Reshaping a minibinder for an SgcJ/EcaC family oxidoreductase

The target, an SgcJ/EcaC family oxidoreductase from Actinomycetes: MTDQIEQLVADAVEVQADVDALMALHTADTVIVNVAGRRLLGRESFREAMAAAMATPLADVRTDVEIDDVTRPGPDVAIVSCTKRIYASGSDSPESEAFLTYVVVDEGGQWRIALAQTTPQANG

The starting binder, 87 residues long: MKLINEFFSLISKEEFRAFIKLLIDFVINDWSKAKNDEEKRKVVKKFIEKVIDLFKKLGNKNPKKIKKLLESMTLDEWEILADIQLQ

Predicted structure:
């Protein structure tokens, strides 16, 4: 149960450069908000943006996600509060750190990402 | 897309790392706050100057070519760069 939710987050990190595999982890109406406030509505809009980014050497930027908390507002819904870090290729310290909030839903026995929102951390 | 890949083909690993660090700060503090294409072009112009100054300090041998490439990129290409780590 919580293991499935944690596995979903780990899978998203593992397949982040495989556009089709990544999209399979999202609901059709998923919402993505990046750290700059750009909002992508729907899995196909997200697919287009990721395909463009993955066609450049920016694909070599590595992302790490740490789960800080999981809450359950309902039996088929979880909010996953994460810390997201990015690394340039060959770096052992993160270039950036931000909060990543997921809303994940159970779609017929398969957990999927309904929202992924990255927010800059307050200075401190 | 073609200009983005050409740019990255001309820079070293050290320059790439420095660029990523500058890009993240730029996206959060400047790009995200630009209200229209005119303001986006203004913040991009300033950002390019910062990148070229840094690359010169790192010993880049052809900063004029790098500058021309970055100046030739469209706002759509800059949007791709702005989406890098969030997707």
């Amino acid at each position: 149960m919580t293991d499935q939710i944690e596995q979903l987050v780990a899978d998203a990190v593992e397949v982040q450069a495989d556009v089709d595999a990544l999209m399979a982890l999202h609901t059709a109406d998923t919402v993505i908000v990046n750290v700059a406030g750009r909002r992508l509505l729907g899995r196909e809009s997200f697919r287009e943006a990721m395909a463009a980014a993955m066609a450049t050497p920016l694909a070599d930027v590595r992302t790490d996600v740490e789960i800080d908390d999981v809450t359950r507002p309902g039996p088929d819904v979880a909010i996953v509060s994460c810390t997201k870090r990015i690394y340039a290729s060959g770096s052992d310290s993160p270039e950036s750190e931000a909060f990543l909030t997921y809303v994940v839903v159970d779609e017929g026995g398969q957990w999927r990402i309904a929202l992924a929102q990255t927010t800059p951390q307050a200075n401190g | 897309m073609k200009l983005i890949n050409e740019f990255f083909s001309l820079i070293s690993k050290e320059e790439f790392r420095a660029f990523i660090k500058l890009l993240i700060d730029f996206v959060i503090n400047d790009w995200s706050k630009a209200k229209n294409d005119e303001e986006k072009r203004k913040v991009v112009k300033k950002f390019i100057e910062k990148v070229i100054d840094l690359f010169k300090k790192l010993g880049n041998k052809n900063p004029k070519k790098i500058k021309k490439l970055l100046e030739s990129m469209t706002l759509d290409e800059w949007e791709i760069l702005a989406d890098i780590q969030l997707q």

The binder's first helix lies against target A52 and A55 to L58, and its second reaches V61, I86 and E95. Its last helix and tail run past target N34, V35, R38 and K84. All structures and binding outcomes here are computational estimates, and none has been measured. Each candidate makes replacements in the parent, the best binder so far.

We begin with M1->L and F8->Y. Binder M1 rests on target A52 and A55, and F8 on P57 and L58. From what the model says, the pair likely has little effect on binding. Leucine only grazes the target, while tyrosine keeps a ring against P57, which may be enough. The starting binder remains the parent.

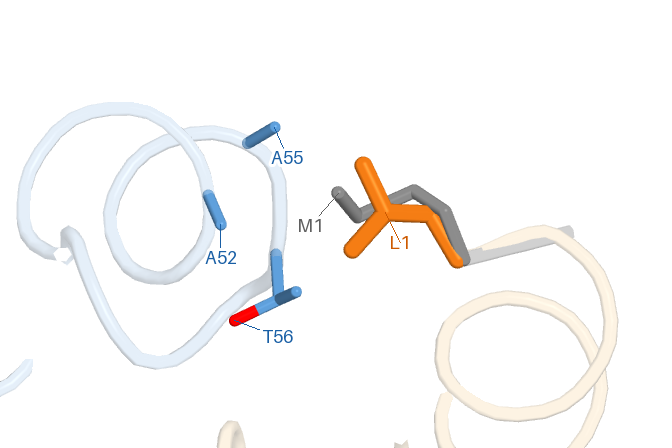
M1->L near target A52, A55 and T56, with the old side chain gray, the new one orange and target residues blue. Only one of the repeated predictions is pictured each time, with dashes for its possible hydrogen bonds; only those that persist from model to model count as bonds in the text.

Next come F55->V, at a position with no lasting target contact, and Q85->D, where glutamine touches target I86 and hydrogen-bonds to K84 through its backbone. Benchmarked against the parent, this candidate ranks higher for predicted binding and takes its place. Aspartate keeps I86, forms a salt bridge with K84, and both packs against V35 and hydrogen-bonds to its backbone. Charge pairing is a plausible cause, though V55, still off the interface, could contribute.

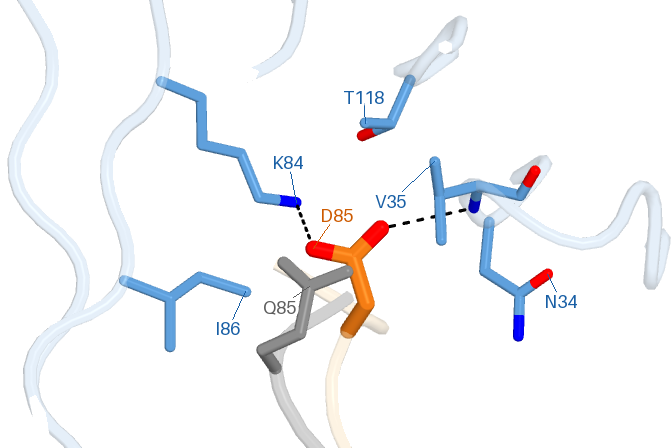
Q85->D among target N34, V35, K84, I86 and T118.

A82->L enlarges a side chain that just brushes target N34. The predicted strength of binding shrinks, so the parent stays. Leucine is no more engaged than alanine, and the contacts do not explain the loss.

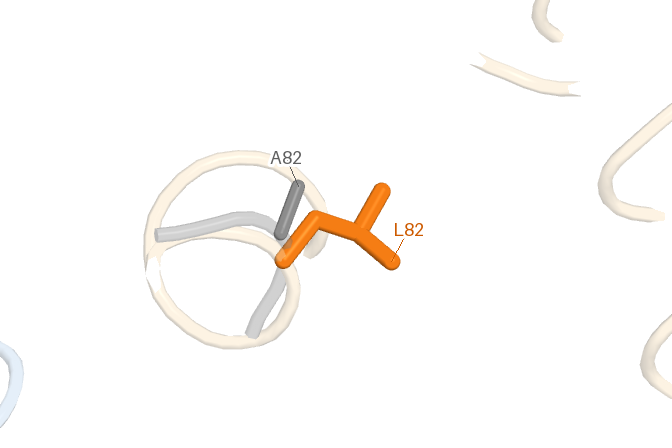
A82->L, with no target residue near enough to draw.

F8->V and A82->N alter the ring on target P57 and that same alanine near N34. Our calculations indicate that they strongly disfavor complex formation, and neither is kept. Valine still touches P57 and asparagine adds little, but binder F16 loses P57 and N5 loses its hydrogen bond to target A55. A smaller residue at 8 may unsettle this patch.

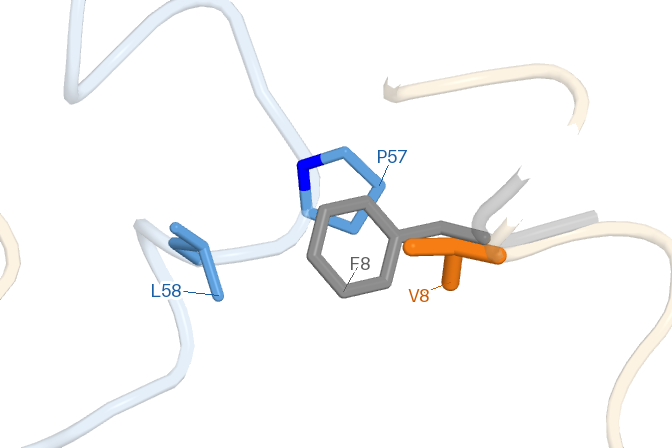
F8->V beside target P57 and L58.

The same two positions, by target P57 and N34, now take F8->M and A82->T. This binder is expected to stick worse than the parent and is dropped. Methionine reaches P57 and threonine skims N34, while binder F16 again leaves P57 and L86 leaves target L40. A flexible chain may substitute poorly for a ring, but position 82 could also be responsible.

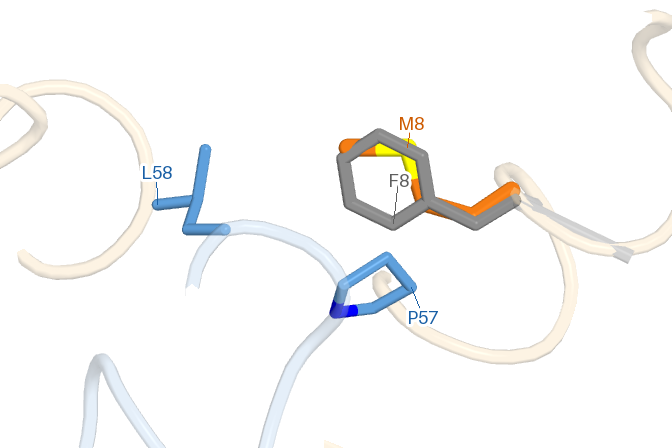
F8->M beside target P57 and L58.

K21->A trims a lysine that grazes target E95, and E79->K reverses a charge that forms a salt bridge with target R38. The model suggests binding is essentially unchanged, and the parent stands. A21 remains marginal, and K79 puts a positive charge near R38. That would normally repel, so the original salt bridge may be worth little.

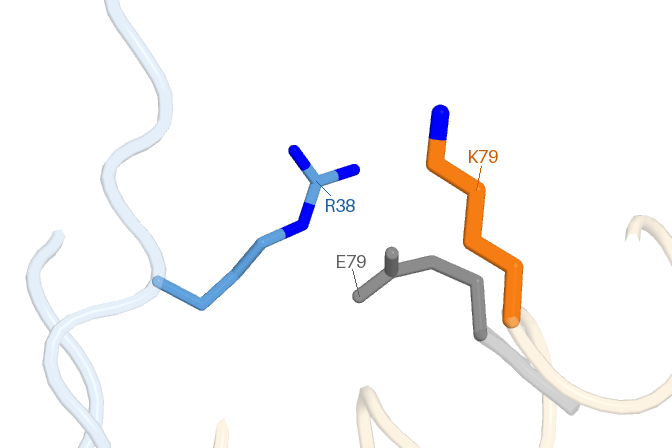
E79->K next to target R38.

M1->V and Q87->V change both ends of the binder, where M1 sits on target A52 and A55 and Q87 now hydrogen-bonds to Y102. The candidate ranks level with the parent for predicted binding and is not adopted. V1 retains A55, while V87 packs against M50 and M54 and makes a backbone hydrogen bond to T63. The tail seems able to trade one set of contacts for another.

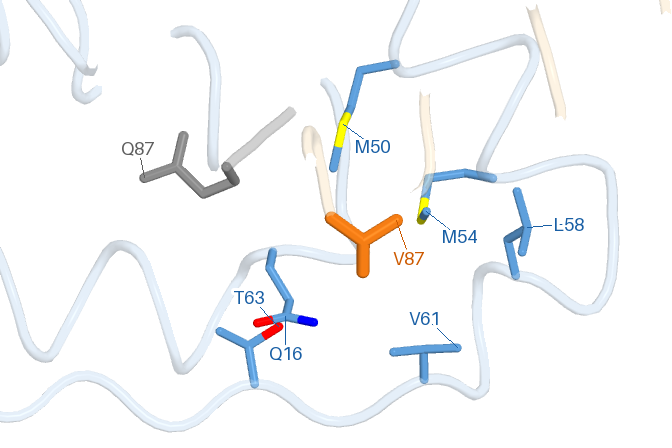
Q87->V near target M50, M54 and T63, with the old binder overlaid on the new pose.

R17->S removes an arginine that lies on target A88, hydrogen-bonds to S91 and forms a salt bridge with E95. Predicted binding strength persists, leaving the parent in place. Serine hardly reaches A88, S89 or E95. Perhaps arginine's polar bonds only just repay the cost of shedding water.

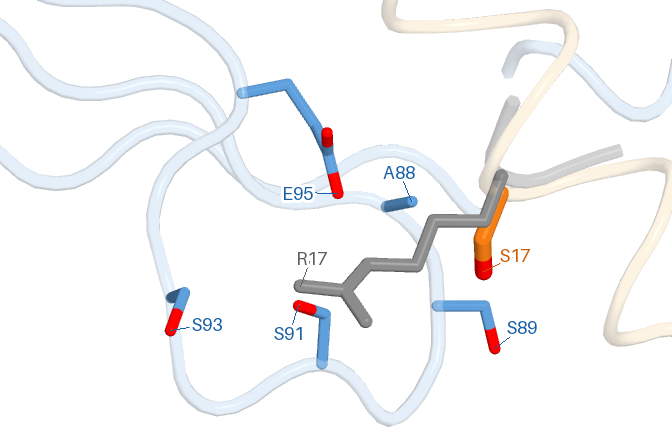
R17->S facing target A88, S89, S91 and E95.

N5->T replaces the asparagine that hydrogen-bonds to the backbone of target A55. By our calculations, it disfavors complex formation and is discarded. Threonine makes no consistent contact, probably because its hydroxyl cannot reach as far as the amide.

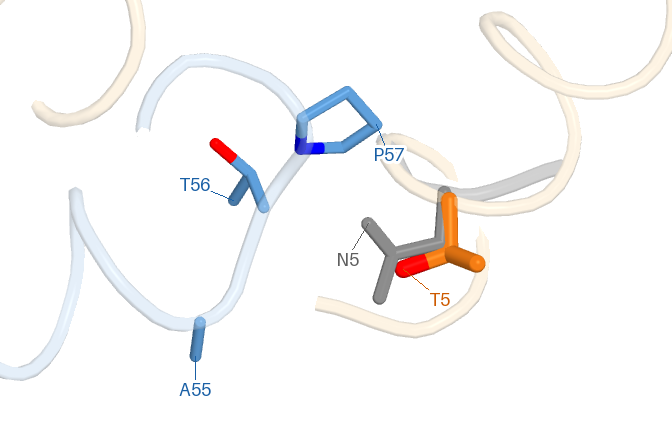
N5->T near target A55, T56 and P57.

R17->K alters the contact with target A88, S91 and E95, and D85->F the one with V35, K84 and I86. The resulting binder is predicted to hold less well than the parent, which stays. Lysine keeps only A88. Phenylalanine packs against V35 and I86 but offers neither the salt bridge nor the hydrogen bond. Since serine is tolerated at 17, losing aspartate is the likelier cause.

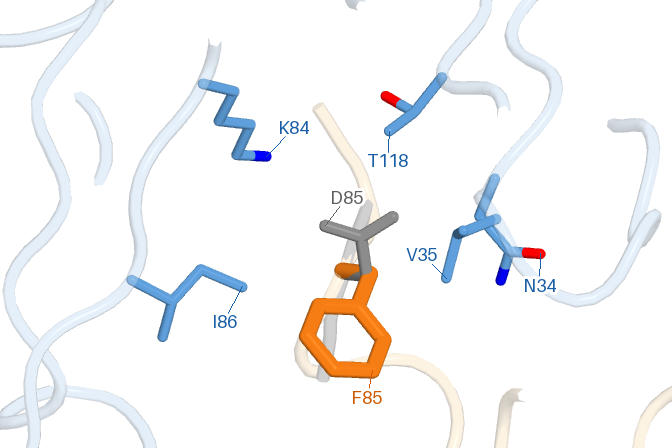
D85->F among target V35, K84 and I86.

E79->Q neutralizes the glutamate paired with target R38. According to the model, it likely enhances binding, and this candidate becomes the parent. Glutamine still lies against R38, without the salt bridge. Binder D83 also pairs with R38 in the starting design, so a second acid may be redundant and costly to bury. That would also fit the earlier tolerance of lysine.

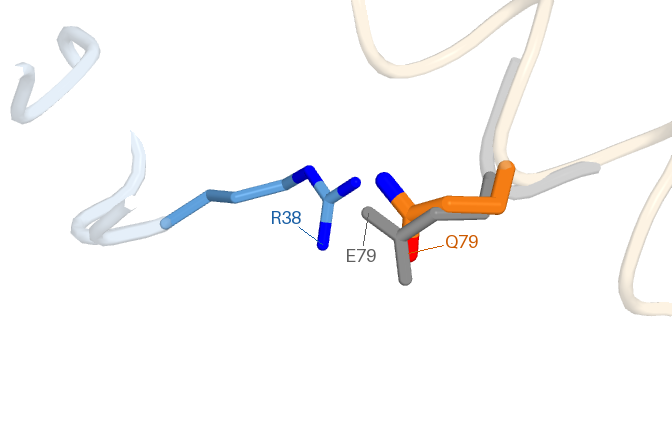
E79->Q next to target R38.

N5->Y changes the hydrogen-bond partner of target A55, and L86->I reshapes a binder leucine nestled against L40, A49 and M50. Set against the parent, the candidate ranks lower for predicted binding and goes no further. Tyrosine rests on P57 without the hydrogen bond. Isoleucine keeps L40 but exchanges A49 and M50 for I32, N34 and F46. The missing bond echoes N5->T, though the shifted packing may matter too.

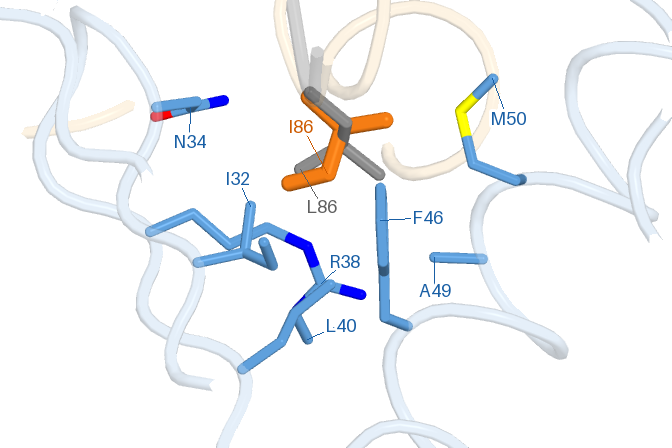
L86->I among target I32, N34, L40, F46, A49 and M50.

M1->F and F8->M swap residue types between the position on target A52 and A55 and the one on P57. Computed binding strength shrinks sharply, and both are left behind. Each new side chain keeps its predecessor's partners, so the contacts offer little explanation. Still, every candidate lacking a ring at 8 has fared worse, always alongside another replacement.

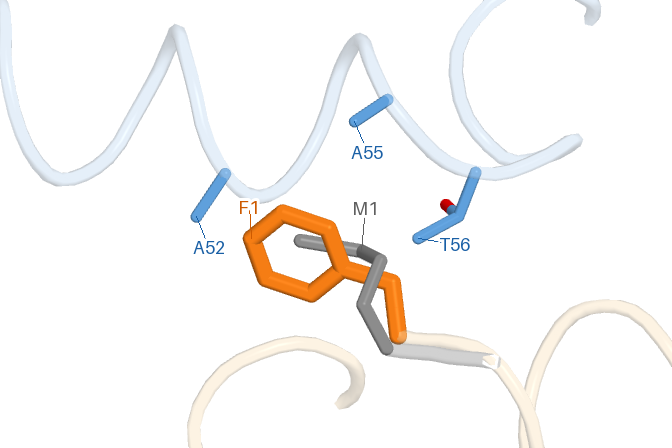
M1->F beside target A52, A55 and T56.

M1->P changes the residue on target A52 and A55, and I84->V shortens one on L58. Our calculations indicate that together they favor complex formation, making this the new parent. Proline sits on T56, valine touches both L58 and V61, and binder L86 gains target F46. The compact side chains may let the binder settle more snugly, though neither is tested alone.

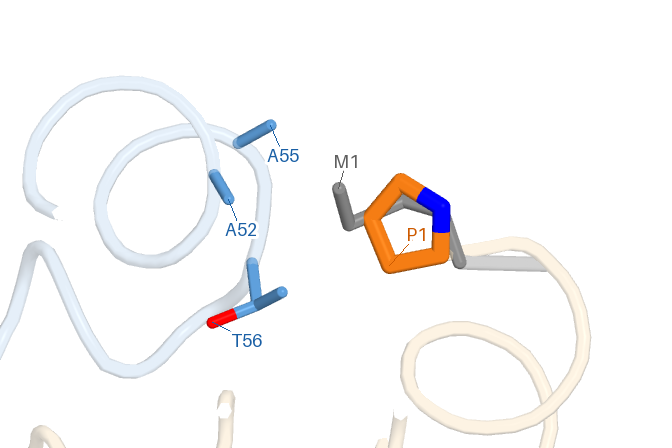
M1->P beside target A52, A55 and T56.

I24->L modifies a contact with target I86 and S96, while V27->A trims a side chain that skims A36. This binder should stick about as well as the parent, by prediction, so the parent is retained. Leucine keeps I86 but loses S96, and alanine stays marginal. Binder I28 picks up target A36, which may compensate.

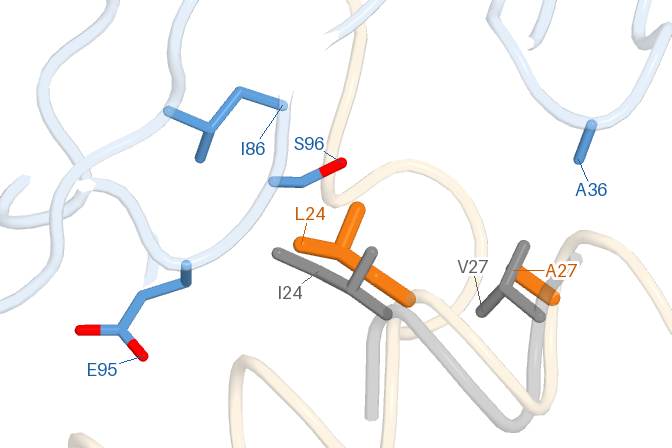
I24->L and V27->A near target A36, I86, E95 and S96.

K40->R and D76->K affect two helical positions with no stable target contact. The model suggests no real effect on binding, and neither is carried forward. Both new residues also stay off the interface, presumably why even a charge reversal passes unnoticed.

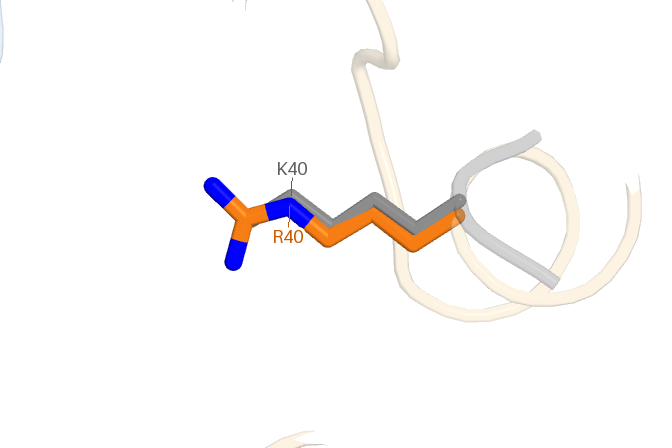
K40->R, with no target residue within drawing range.

N62->K adds a charge at a loop position that does not engage the target. It ranks about equal for predicted binding, and the parent holds. Lysine likewise finds no regular partner.

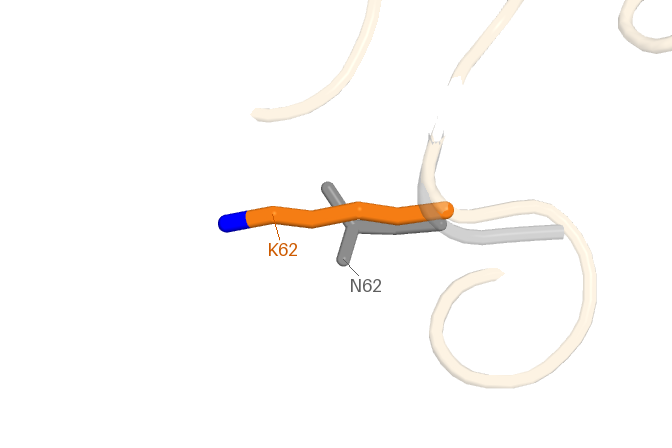
N62->K, with no target residue close enough to show.

The best design overall carries M1->P, F55->V, E79->Q, I84->V and Q85->D. Its modelled interface is confident, and its predicted binding is far better than the starting binder's.

Its sequence: PKLINEFFSLISKEEFRAFIKLLIDFVINDWSKAKNDEEKRKVVKKFIEKVIDLVKKLGNKNPKKIKKLLESMTLDEWQILADVDLQ

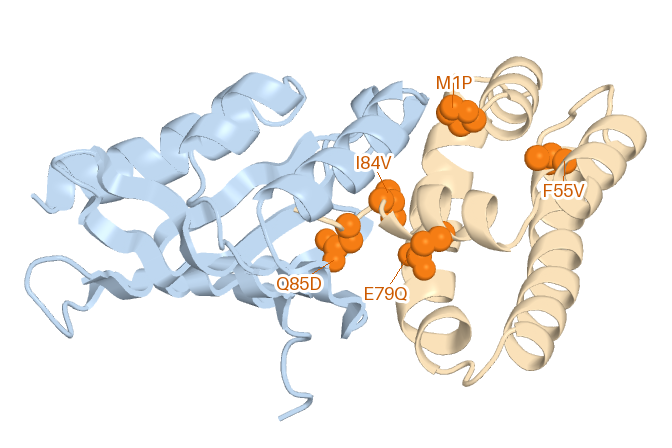
The final complex, with the target pale blue, the binder pale orange and side chains that differ from the start as orange spheres.

For this target, the predictions favor asparagine at binder position 5 to reach the A55 backbone, an aromatic ring at 8 against P57, and aspartate at 85 to meet K84 and V35. Beside target R38 they favor neutral glutamine at 79, with D83 supplying the salt bridge. Hydrophobic packing carries much of the rest: binder F16 on P57 and V61, I20 on V61 and A88, I24 on I86, and L86 against L40, F46, A49 and M50. Proline at 1 and valine at 84 are favored as a pair, and only the preferences at 5, 79 and 82 have support from single replacements.

Binder positions 17, 21, 27, 40, 62, 76 and 87 appear forgiving. The predictions argue against losing the hydrogen bond at 5, removing the ring at 8, enlarging A82, or trading the acid at 85 for a bulky hydrophobic side chain.